The target was a glutaredoxin from Deinococcus.

Target sequence: MTTVTVYTAGACATSRAVGAFLTRHAIPFTEQNIDHDAQARAELLARADVSALPVTQVGDQIFSGTFRDQREGIARALRLTGGR

Starting antibody Fv, numbered sequentially along each chain: VH: QVQLVESGGGVVQPGRSLRLSCAASGFTFSDHSMHWIRQSPGKGLEWVAIILRNGGNKYYADSVKGRFTISRDNSKNTLYLQMNSLRAEDTAVYYCAKYRSEPYSTDAVFDVWGQGTTVTVSS VL: DIQMTQSPSTLSTSVGDRVTITCRASQSISSLLAWYQQKPGKAPKLLIYKASTLESGVPSRFSGSGSGTEFTLTISSLQPDDFATYYCQQRKSLGTFGQGTKLEIK

The predicted pose of the binder on its target:
Amino acid sequence: MTTVTVYTAGACATSRAVGAFLTRHAIPFTEQNIDHDAQARAELLARADVSALPVTQVGDQIFSGTFRDQREGIARALRLTGGR
Amino acid sequence: QVQLVESGGGVVQPGRSLRLSCAASGFTFSDHSMHWIRQSPGKGLEWVAIILRNGGNKYYADSVKGRFTISRDNSKNTLYLQMNSLRAEDTAVYYCAKYRSEPYSTDAVFDVWGQGTTVTVSS
Amino acid sequence: DIQMTQSPSTLSTSVGDRVTITCRASQSISSLLAWYQQKPGKAPKLLIYKASTLESGVPSRFSGSGSGTEFTLTISSLQPDDFATYYCQQRKSLGTFGQGTKLEIK
């Protein structure tokens, strides 16, 4: 199963939009607030050159930026068809 | 050519401040997280701080939290480290470094380091 | 907190020798380990990542192996350019390097 994790530094419009998109497509995901989880933070930042938070990880891929920046990449990585 | 060049090191007394700079060229600076790493005779290589490309997310090693501030100016392709309340154990060569960029990859490593700038804190 | 311990701290060797340097992690880091070479007055240079993958441009006499907690860097036939200090770094989380292994001429 492809795992989906949303890494945040707190609730924001982008993390809510990514969460709503995943929920609308019935995709289970985990949310990790890296301000409150120093281990998850250190592991993410050691593995990836991220642009900013929030970051969405789908399997081995990461996406960052606004929801508009992330949406198409997330959809392709999850093989969502129909453009919803 | 990808290049990072540090400057601003020197000899200072404990309790004083220094500001380090890292000039970047040969790559799109604003696309990368940037790091400071230091090397001392006593502790060897030690990661110090990271700043994400937006400039707002910054994280520090415990040994420097509250004393050091990482910052960047993407318009000048420059990374900074403000070092306050310097201690003898901060004596080191300070490097800036970046990860190799691979789109959509979770396999980052430090592929480019600057030549370093030396900070000596002694009375 | 993951601690990295290298051995030996210093190794006296001769050109042509096979050299093995080891690195031990205090907990499993799977294959998330990098090796660096550093010469006096220079920044570290990446040699190996993911425990065994050679960085582009690194001579094939360098190899890495291991997973979990035990890792080795091997130089199959030492060359004069290889006298340097070698560092491992765990890549599971931010921040931890080994203390280094200095390779000296005998």
């Amino acid at each position: 199963m492809t795992t989906v994790t949303v890494y945040t530094a707190g609730a924001c419009a982008t993390s809510r939009a990514v969460g709503a998109f995943l929920t609308r497509h019935a995709i289970p995901f985990t949310e990790q607030n890296i301000d409150h989880d120093a281990q998850a933070r250190a592991e993410l930042l050691a593995r990836a050159d991220v642009s900013a938070l929030p970051v969405t990880q789908v399997g081995d891929q990461i996406f960052s930026g606004t929801f508009r920046d992330q949406r198409e990449g997330i959809a392709r990585a999850l093989r969502l068809t129909g453009g919803r | 050519q990808v290049q990072l060049v540090e400057s601003g090191g020197g000899v200072v007394q404990p309790g004083r401040s220094l500001r380090l700079s890292c000039a970047a060229s040969g790559f799109t600076f604003s696309d990368h997280s940037m790091h400071w790493i230091r090397q001392s005779p006593g502790k060897g290589l030690e990661w110090v701080a990271i700043i994400l490309r937006n400039g707002g997310n910054k994280y520090y090693a415990d040994s420097v939290k509250g004393r050091f501030t990482i910052s960047r100016d993407n318009s000048k392709n420059t990374l900074y480290l403000q070092m306050n309340s310097l201690r003898a154990e901060d004596t080191a060569v300070y490097y800036c470094a970046k990860y190799r960029s691979e789109p959509y990859s979770t396999d980052a490593v430090f592929d480019v380091w600057g030549q370093g700038t030396t900070v000596t804190v002694s009375s | 907190d993951i601690q990295m311990t290298q051995s030996p701290s210093t190794l006296s060797t001769s050109v042509g020798d096979r050299v093995t340097i080891t690195c031990r992690a205090s907990q499993s880091i799977s294959s998330l380990l990098a090796w660096y070479q550093q010469k006096p007055g220079k920044a570290p240079k990446l040699l190996i990542y993911k425990a065994s993958t050679l960085e582009s441009g690194v001579p094939s006499r360098f190899s890495g192996s291991g997973s979990g907690t035990e890792f080795t860097l091997t130089i199959s036939s030492l060359q004069p350019d290889d006298f340097a200090t070698y560092y491992c770094q765990q890549r599971k989380s931010l921040g931890t390097f080994g203390q280094g292994t200095k390779l000296e001429i005998k």

All structures and outcomes described here were predicted by computation, and none was checked by experiment.

## Step 1: Heavy-chain R53T+N54T

The first step changed neighboring residues in CDR-H2. Heavy-chain R53 had rested against target S51, while heavy-chain N54 only grazed target S51 and A52. The pair was predicted to be severely damaging, and the starting sequence remained the working design. The variant could not be placed reliably on the target, and the harm could not be assigned to either swap.

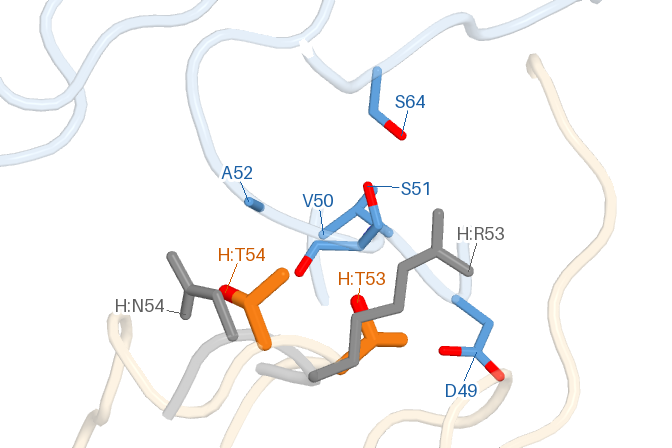
Heavy-chain R53T+N54T overlaid on the earlier pose near target S51 and A52, with old side chains gray, new ones orange and target residues blue. Only one of the repeated predictions is pictured each time, with dashes for its possible hydrogen bonds; the text follows the consensus of the predictions, so the two can differ.

## Step 2: Heavy-chain Y99I + light-chain L94F

Heavy-chain Y99, in CDR-H3, had hydrogen-bonded to the backbone of target L45 and touched target A46, A48 and D49. Light-chain L94, in CDR-L3, had lain against the target helix at A42, L45 and A46, sharing a backbone hydrogen bond with A42. Predicted affinity fell sharply, and no dependable complex emerged. Phenylalanine may have crowded the helix, or isoleucine may have fitted poorly.

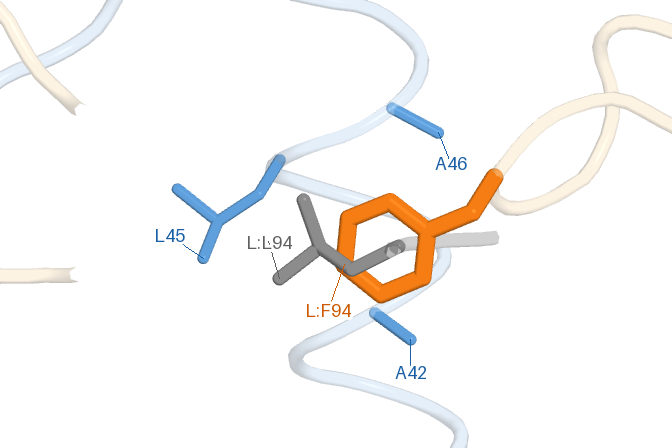
Light-chain L94F beside target A42, L45 and A46.

## Step 3: Heavy-chain T106E

Heavy-chain T106, in CDR-H3, had contacted target D60 and I62. Glutamate was computed to be strongly unfavorable there. The binding geometry became uncertain, but a plausible cause was repulsion between the new carboxylate and target D60.

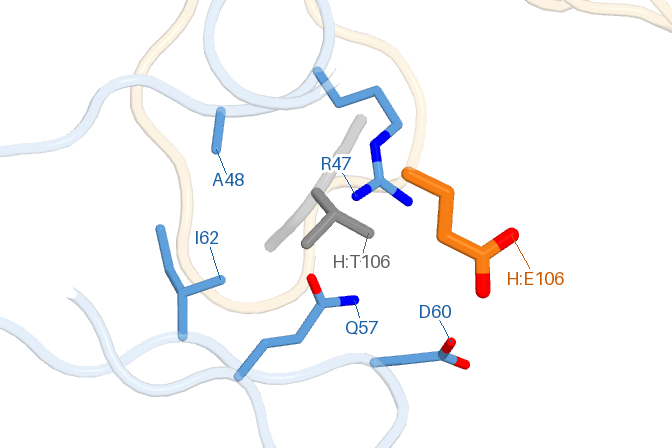
Heavy-chain T106E overlaid on the earlier pose near target D60 and I62.

## Step 4: Heavy-chain L52Y

Heavy-chain L52, in CDR-H2, had made a hydrophobic contact with V50 in a target loop. The tyrosine variant was far inferior by the score and had no convincing placement. The space beside the loop was perhaps too tight for a large, rigid ring.

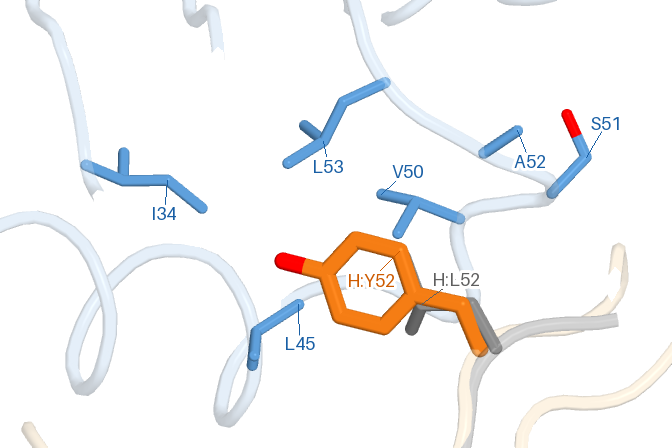
Heavy-chain L52Y overlaid on the earlier pose near target V50 through L53.

## Step 5: Heavy-chain Y99F+D107L

This step removed the hydroxyl of heavy-chain Y99, which had bonded to the backbone of target L45. It also replaced heavy-chain D107, whose backbone had bonded to that of target R47. Predicted affinity fell, and neither swap was kept.

Heavy-chain F99 still covered the same surface but lacked the hydrogen bond, whereas heavy-chain L107 kept its bond, which required no side-chain atom. Light-chain R91 settled against target A46, and heavy-chain A108 lost its packing against target R47. The missing hydroxyl may have mattered, although the leucine could also have contributed.

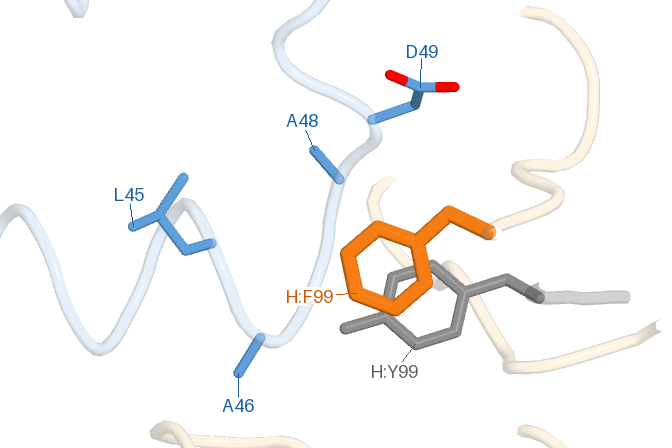
Heavy-chain Y99F beside target L45, A46, A48 and D49.

## Step 6: Heavy-chain Y99V+T106N

Valine replaced heavy-chain Y99 beside target L45 through D49, and asparagine replaced heavy-chain T106 beside target D60 and I62. The pair was predicted to be tolerated but offered no advantage and was not adopted.

Heavy-chain V99 made no lasting contact, heavy-chain N106 only brushed target R47 and A48, and heavy-chain A108 lost its backbone bond. Meanwhile, CDR-H2 traded contact with target V50 for contacts with target S51 and A52. That shift may have compensated, but the contacts did not fully explain why such losses cost so little.

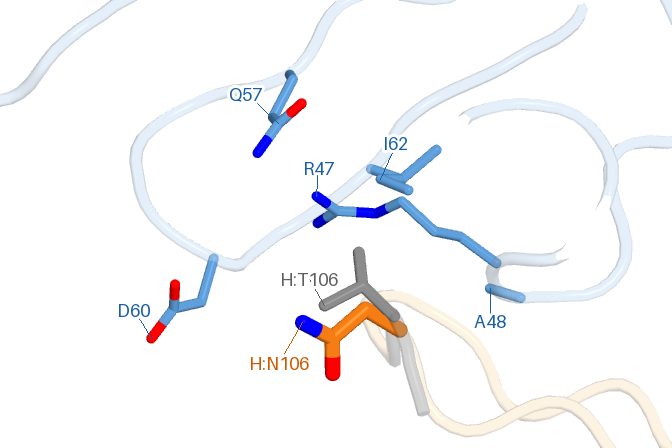
Heavy-chain T106N near target R47, A48, D60 and I62.

## Step 7: Heavy-chain Y99K+A108S

Heavy-chain Y99, the partner of the target L45 backbone, became lysine. Heavy-chain A108, which had touched target R47 and A48 and bonded to the R47 backbone, became serine. Predicted affinity rose, and both swaps entered the working design.

Heavy-chain K99 hydrogen-bonded to the backbones of target L45, A46 and A48 and lay against target D49. Heavy-chain S108 retained the backbone bond and touched target A48 and D49. CDR-H2 gained contacts along target S51 through L53, although CDR-L3 lost some helix contacts and heavy-chain S33 lost a backbone bond.

The end of a helix exposes carbonyl oxygens that suit a positively charged hydrogen-bond donor. Lysine probably exploited these and the nearby acidic side chain, but its contribution was not separated from that of the serine.

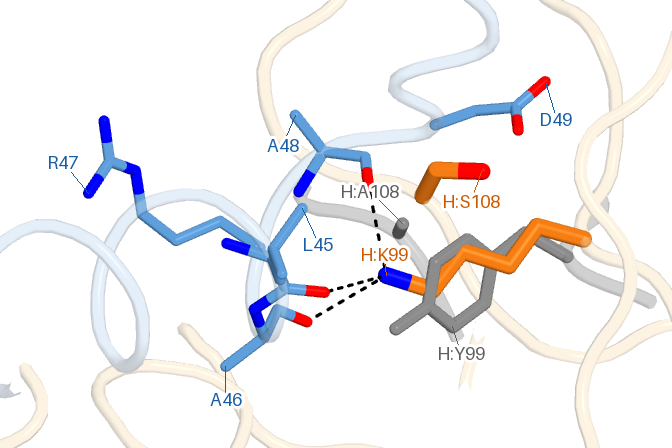
Heavy-chain Y99K+A108S beside target L45 through D49.

## Step 8: Heavy-chain R53T

In the new working design, heavy-chain R53 lay against target S51 and A52 and shared a backbone hydrogen bond with S51. Threonine, now introduced alone, was computed to be unfavorable. It kept that bond and added another to target S51, but no longer reached A52, and heavy-chain S101 lost its bond to target D49. The reach of arginine seemed more valuable than an extra local hydrogen bond.

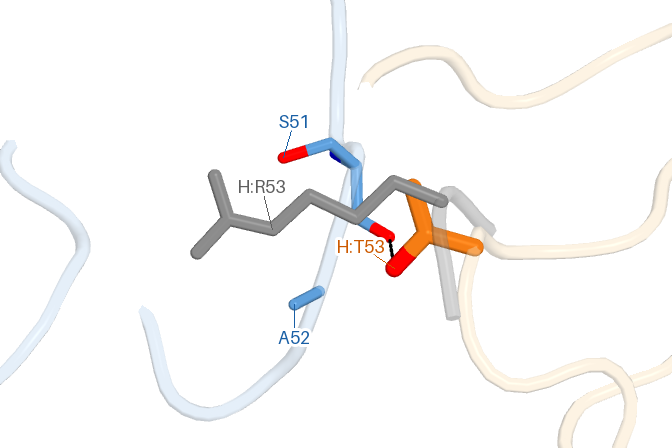
Heavy-chain R53T beside target S51 and A52.

## Step 9: Heavy-chain D31R+I50P

Heavy-chain D31, in CDR-H1, had only skimmed target S51, while heavy-chain I50, in CDR-H2, had pressed against target L45. The swaps were predicted to be highly damaging and left no trustworthy pose. Proline was the likelier cause, because it lacks a backbone NH and can disrupt a strand, but it was not tested alone.

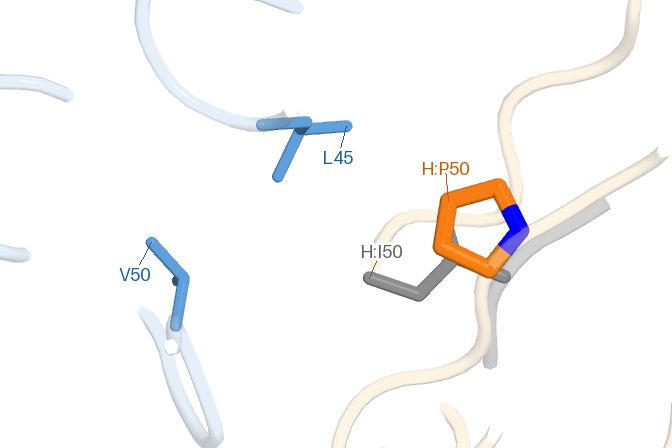
Heavy-chain I50P overlaid on the earlier pose near target L45 and V50.

## Step 10: Heavy-chain Y104N

Heavy-chain Y104, in CDR-H3, had met a target strand, bonding backbone to backbone with I62 and touching F63. With asparagine, predicted affinity was essentially unchanged, and tyrosine was retained. Heavy-chain N104 made only glancing contacts, and heavy-chain S33 lost its hydrogen bonds to the target. New contacts, including a bond from heavy-chain K99 to the target R47 backbone, may have balanced the losses.

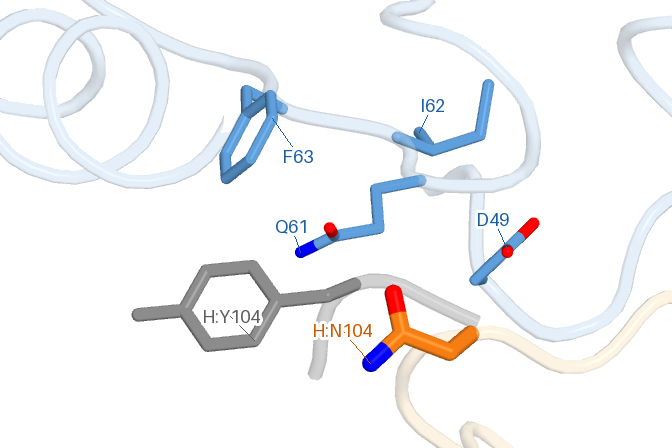
Heavy-chain Y104N near target D49, Q61, I62 and F63.

## Step 11: Heavy-chain T106F + light-chain R91E

Heavy-chain T106 had nestled among target Q57, Q61 and I62, and light-chain R91, in CDR-L3, had shared a backbone bond with target R47. The combination was computed to be very unfavorable, with no reliable arrangement of the complex. The ring may have been too bulky, or the charge reversal may have disturbed the binder's loops.

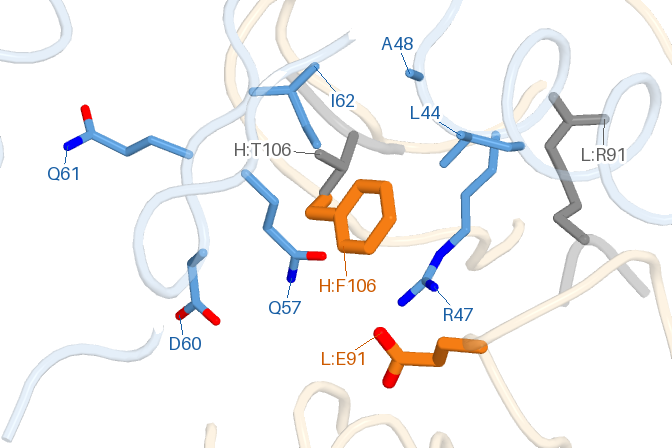
Heavy-chain T106F + light-chain R91E near target R47, Q57, Q61 and I62.

## Step 12: Heavy-chain L52R

Heavy-chain L52 by now lay along the target loop from V50 through L53. Predicted affinity fell steeply with arginine, and the variant could not be positioned with confidence. Together with step 4, this suggested that the largely nonpolar site preferred a compact hydrophobic residue to a larger, more polar one.

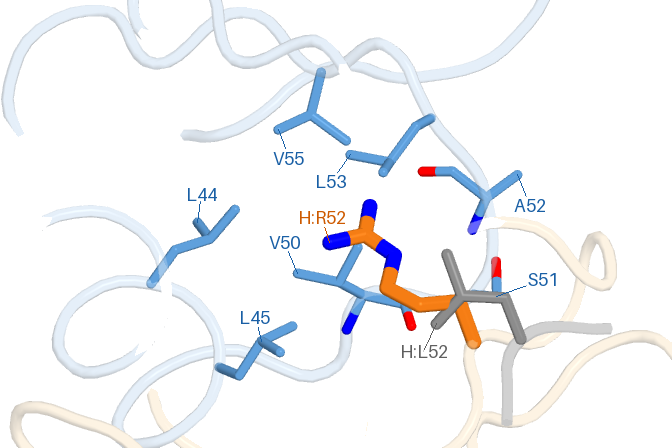
Heavy-chain L52R overlaid on the earlier pose near target V50 through L53.

## Step 13: Heavy-chain S33T+D107W

Heavy-chain S33, in CDR-H1, had hydrogen-bonded to target D49 and the target V50 backbone, while heavy-chain D107 scarcely reached target R47. The variant was inferior by the score. Heavy-chain T33 kept only the bond to target V50, and heavy-chain W107 merely grazed target A48. Heavy-chain Y59 and K99 also lost bonds. The added methyl may have upset the polar network around target D49, though the tryptophan could have been responsible.

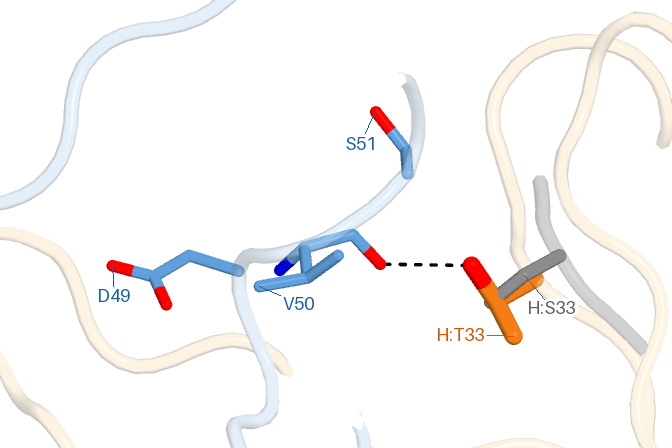
Heavy-chain S33T beside target D49, V50 and S51.

## Step 14: Heavy-chain E102V

Heavy-chain E102, in CDR-H3, had made no persistent contact with the target. Valine was predicted to be advantageous and joined the working design. It had no stable target contact either. Elsewhere, heavy-chain T106 gained contact with target D60 and light-chain L94 with target L45, while heavy-chain S108 lost contact with target A48. The benefit was presumably indirect, perhaps through loop shape or the removal of negative charge.

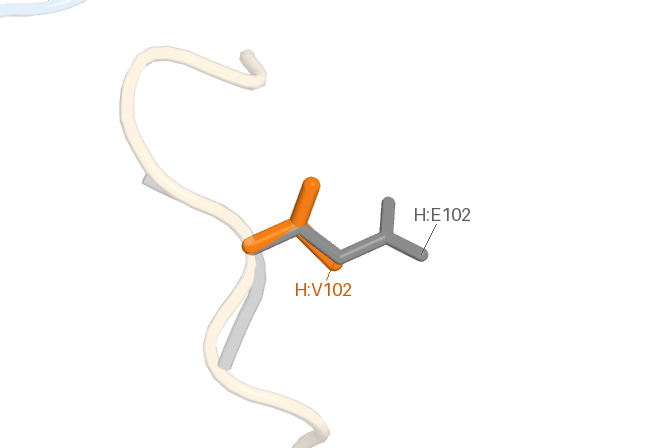
Heavy-chain E102V, with no target residue close enough to be drawn.

## Step 15: Heavy-chain Y59H

Heavy-chain Y59, in CDR-H2, had leaned on target I34, R41 and L45 and hydrogen-bonded to target D35. Histidine was computed to be strongly unfavorable. It touched only target A42 and L45, and heavy-chain S33 and K99 lost bonds to the target backbone. The shorter side chain probably could not cover the same patch and still reach target D35.

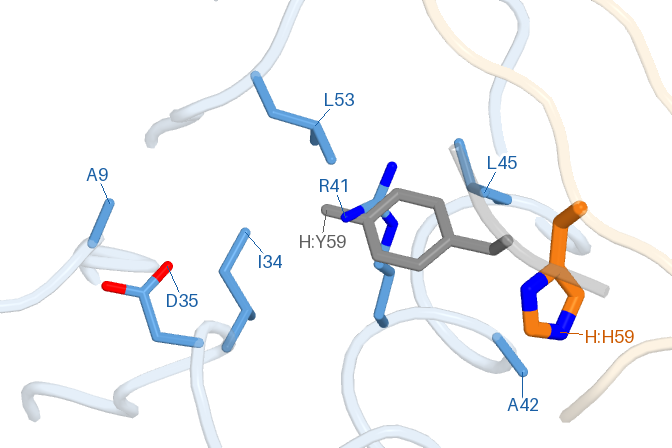
Heavy-chain Y59H near target I34, D35, R41, A42 and L45.

## Step 16: Heavy-chain D31Y

Heavy-chain D31 had sat at the rim of the interface, just brushing target S51. Tyrosine was predicted to be tolerated, without a gain, and was not carried forward. It made the same faint contact, which suggested that this side chain contributed little to the interface.

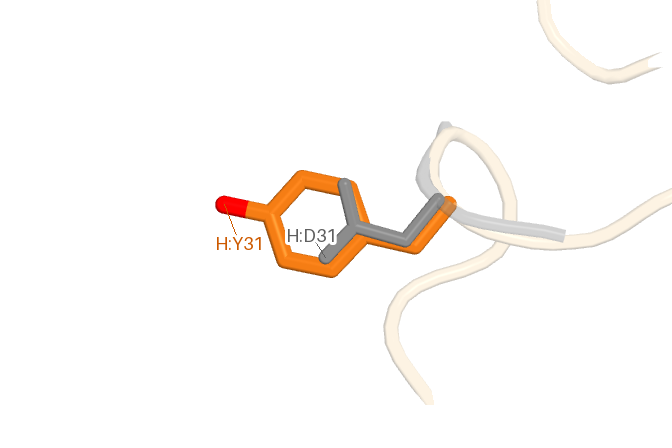
Heavy-chain D31Y, with no target residue near enough to be shown.

## Step 17: Heavy-chain R53Y

Tyrosine replaced heavy-chain R53, which had touched target S51 and A52 and bonded to the S51 backbone. Predicted affinity fell greatly. The ring still touched both residues, but the backbone bond disappeared, as did the bond from heavy-chain K99 to target A48. Accommodating the ring may have shifted the binder, at a cost that new contacts elsewhere did not repay.

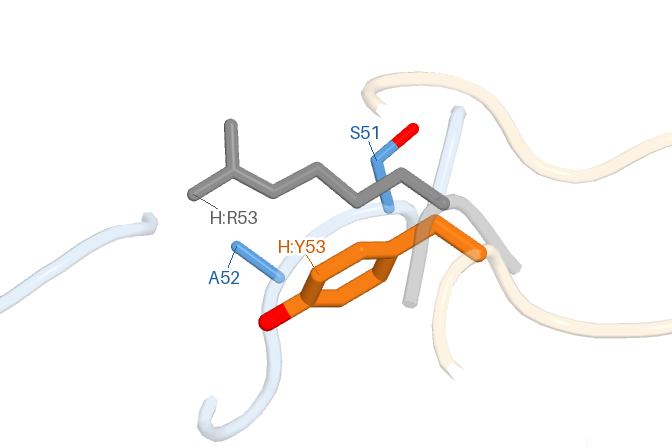
Heavy-chain R53Y beside target S51 and A52.

## The final design and what the target favored

The best design carried heavy-chain Y99K+E102V+A108S. It was computed to be far superior to the start, and its interface was modelled with moderate confidence.

Final sequence: VH: QVQLVESGGGVVQPGRSLRLSCAASGFTFSDHSMHWIRQSPGKGLEWVAIILRNGGNKYYADSVKGRFTISRDNSKNTLYLQMNSLRAEDTAVYYCAKKRSVPYSTDSVFDVWGQGTTVTVSS VL: DIQMTQSPSTLSTSVGDRVTITCRASQSISSLLAWYQQKPGKAPKLLIYKASTLESGVPSRFSGSGSGTEFTLTISSLQPDDFATYYCQQRKSLGTFGQGTKLEIK

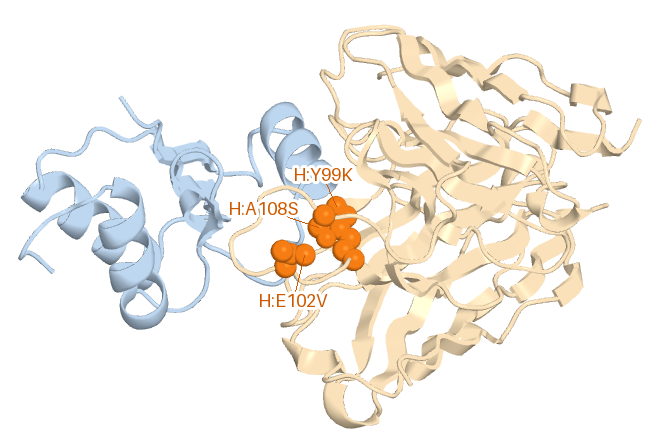
The final complex, with the target pale blue, the binder pale orange and the side chains that differ from the start as orange spheres.

The predictions favored hydrogen-bond donors around the end of the target helix and the following loop, from L45 through V50. Heavy-chain K99, introduced together with S108, served this role alongside heavy-chain S33 and S101. Aliphatic side chains flanked them: heavy-chain I50 and light-chain L94 against target L45, and heavy-chain L52 along target V50 through L53. The predictions also preferred the long heavy-chain R53 beside target S51 and A52, the ring and hydroxyl of heavy-chain Y59 near target D35, and a small, neutral residue at heavy-chain 106. Away from direct contact, valine was favored over glutamate at heavy-chain 102, while heavy-chain 31 and 104 each tolerated a swap.

The predictions argued against large or charged residues at heavy-chain 52, threonine or tyrosine at heavy-chain 53, histidine at heavy-chain 59, and an acid at heavy-chain 106. Proline at heavy-chain 50, glutamate at light-chain 91, and added bulk at heavy-chain 33, 106 or 107 or light-chain 94 were also suspect, although that evidence came only from paired swaps.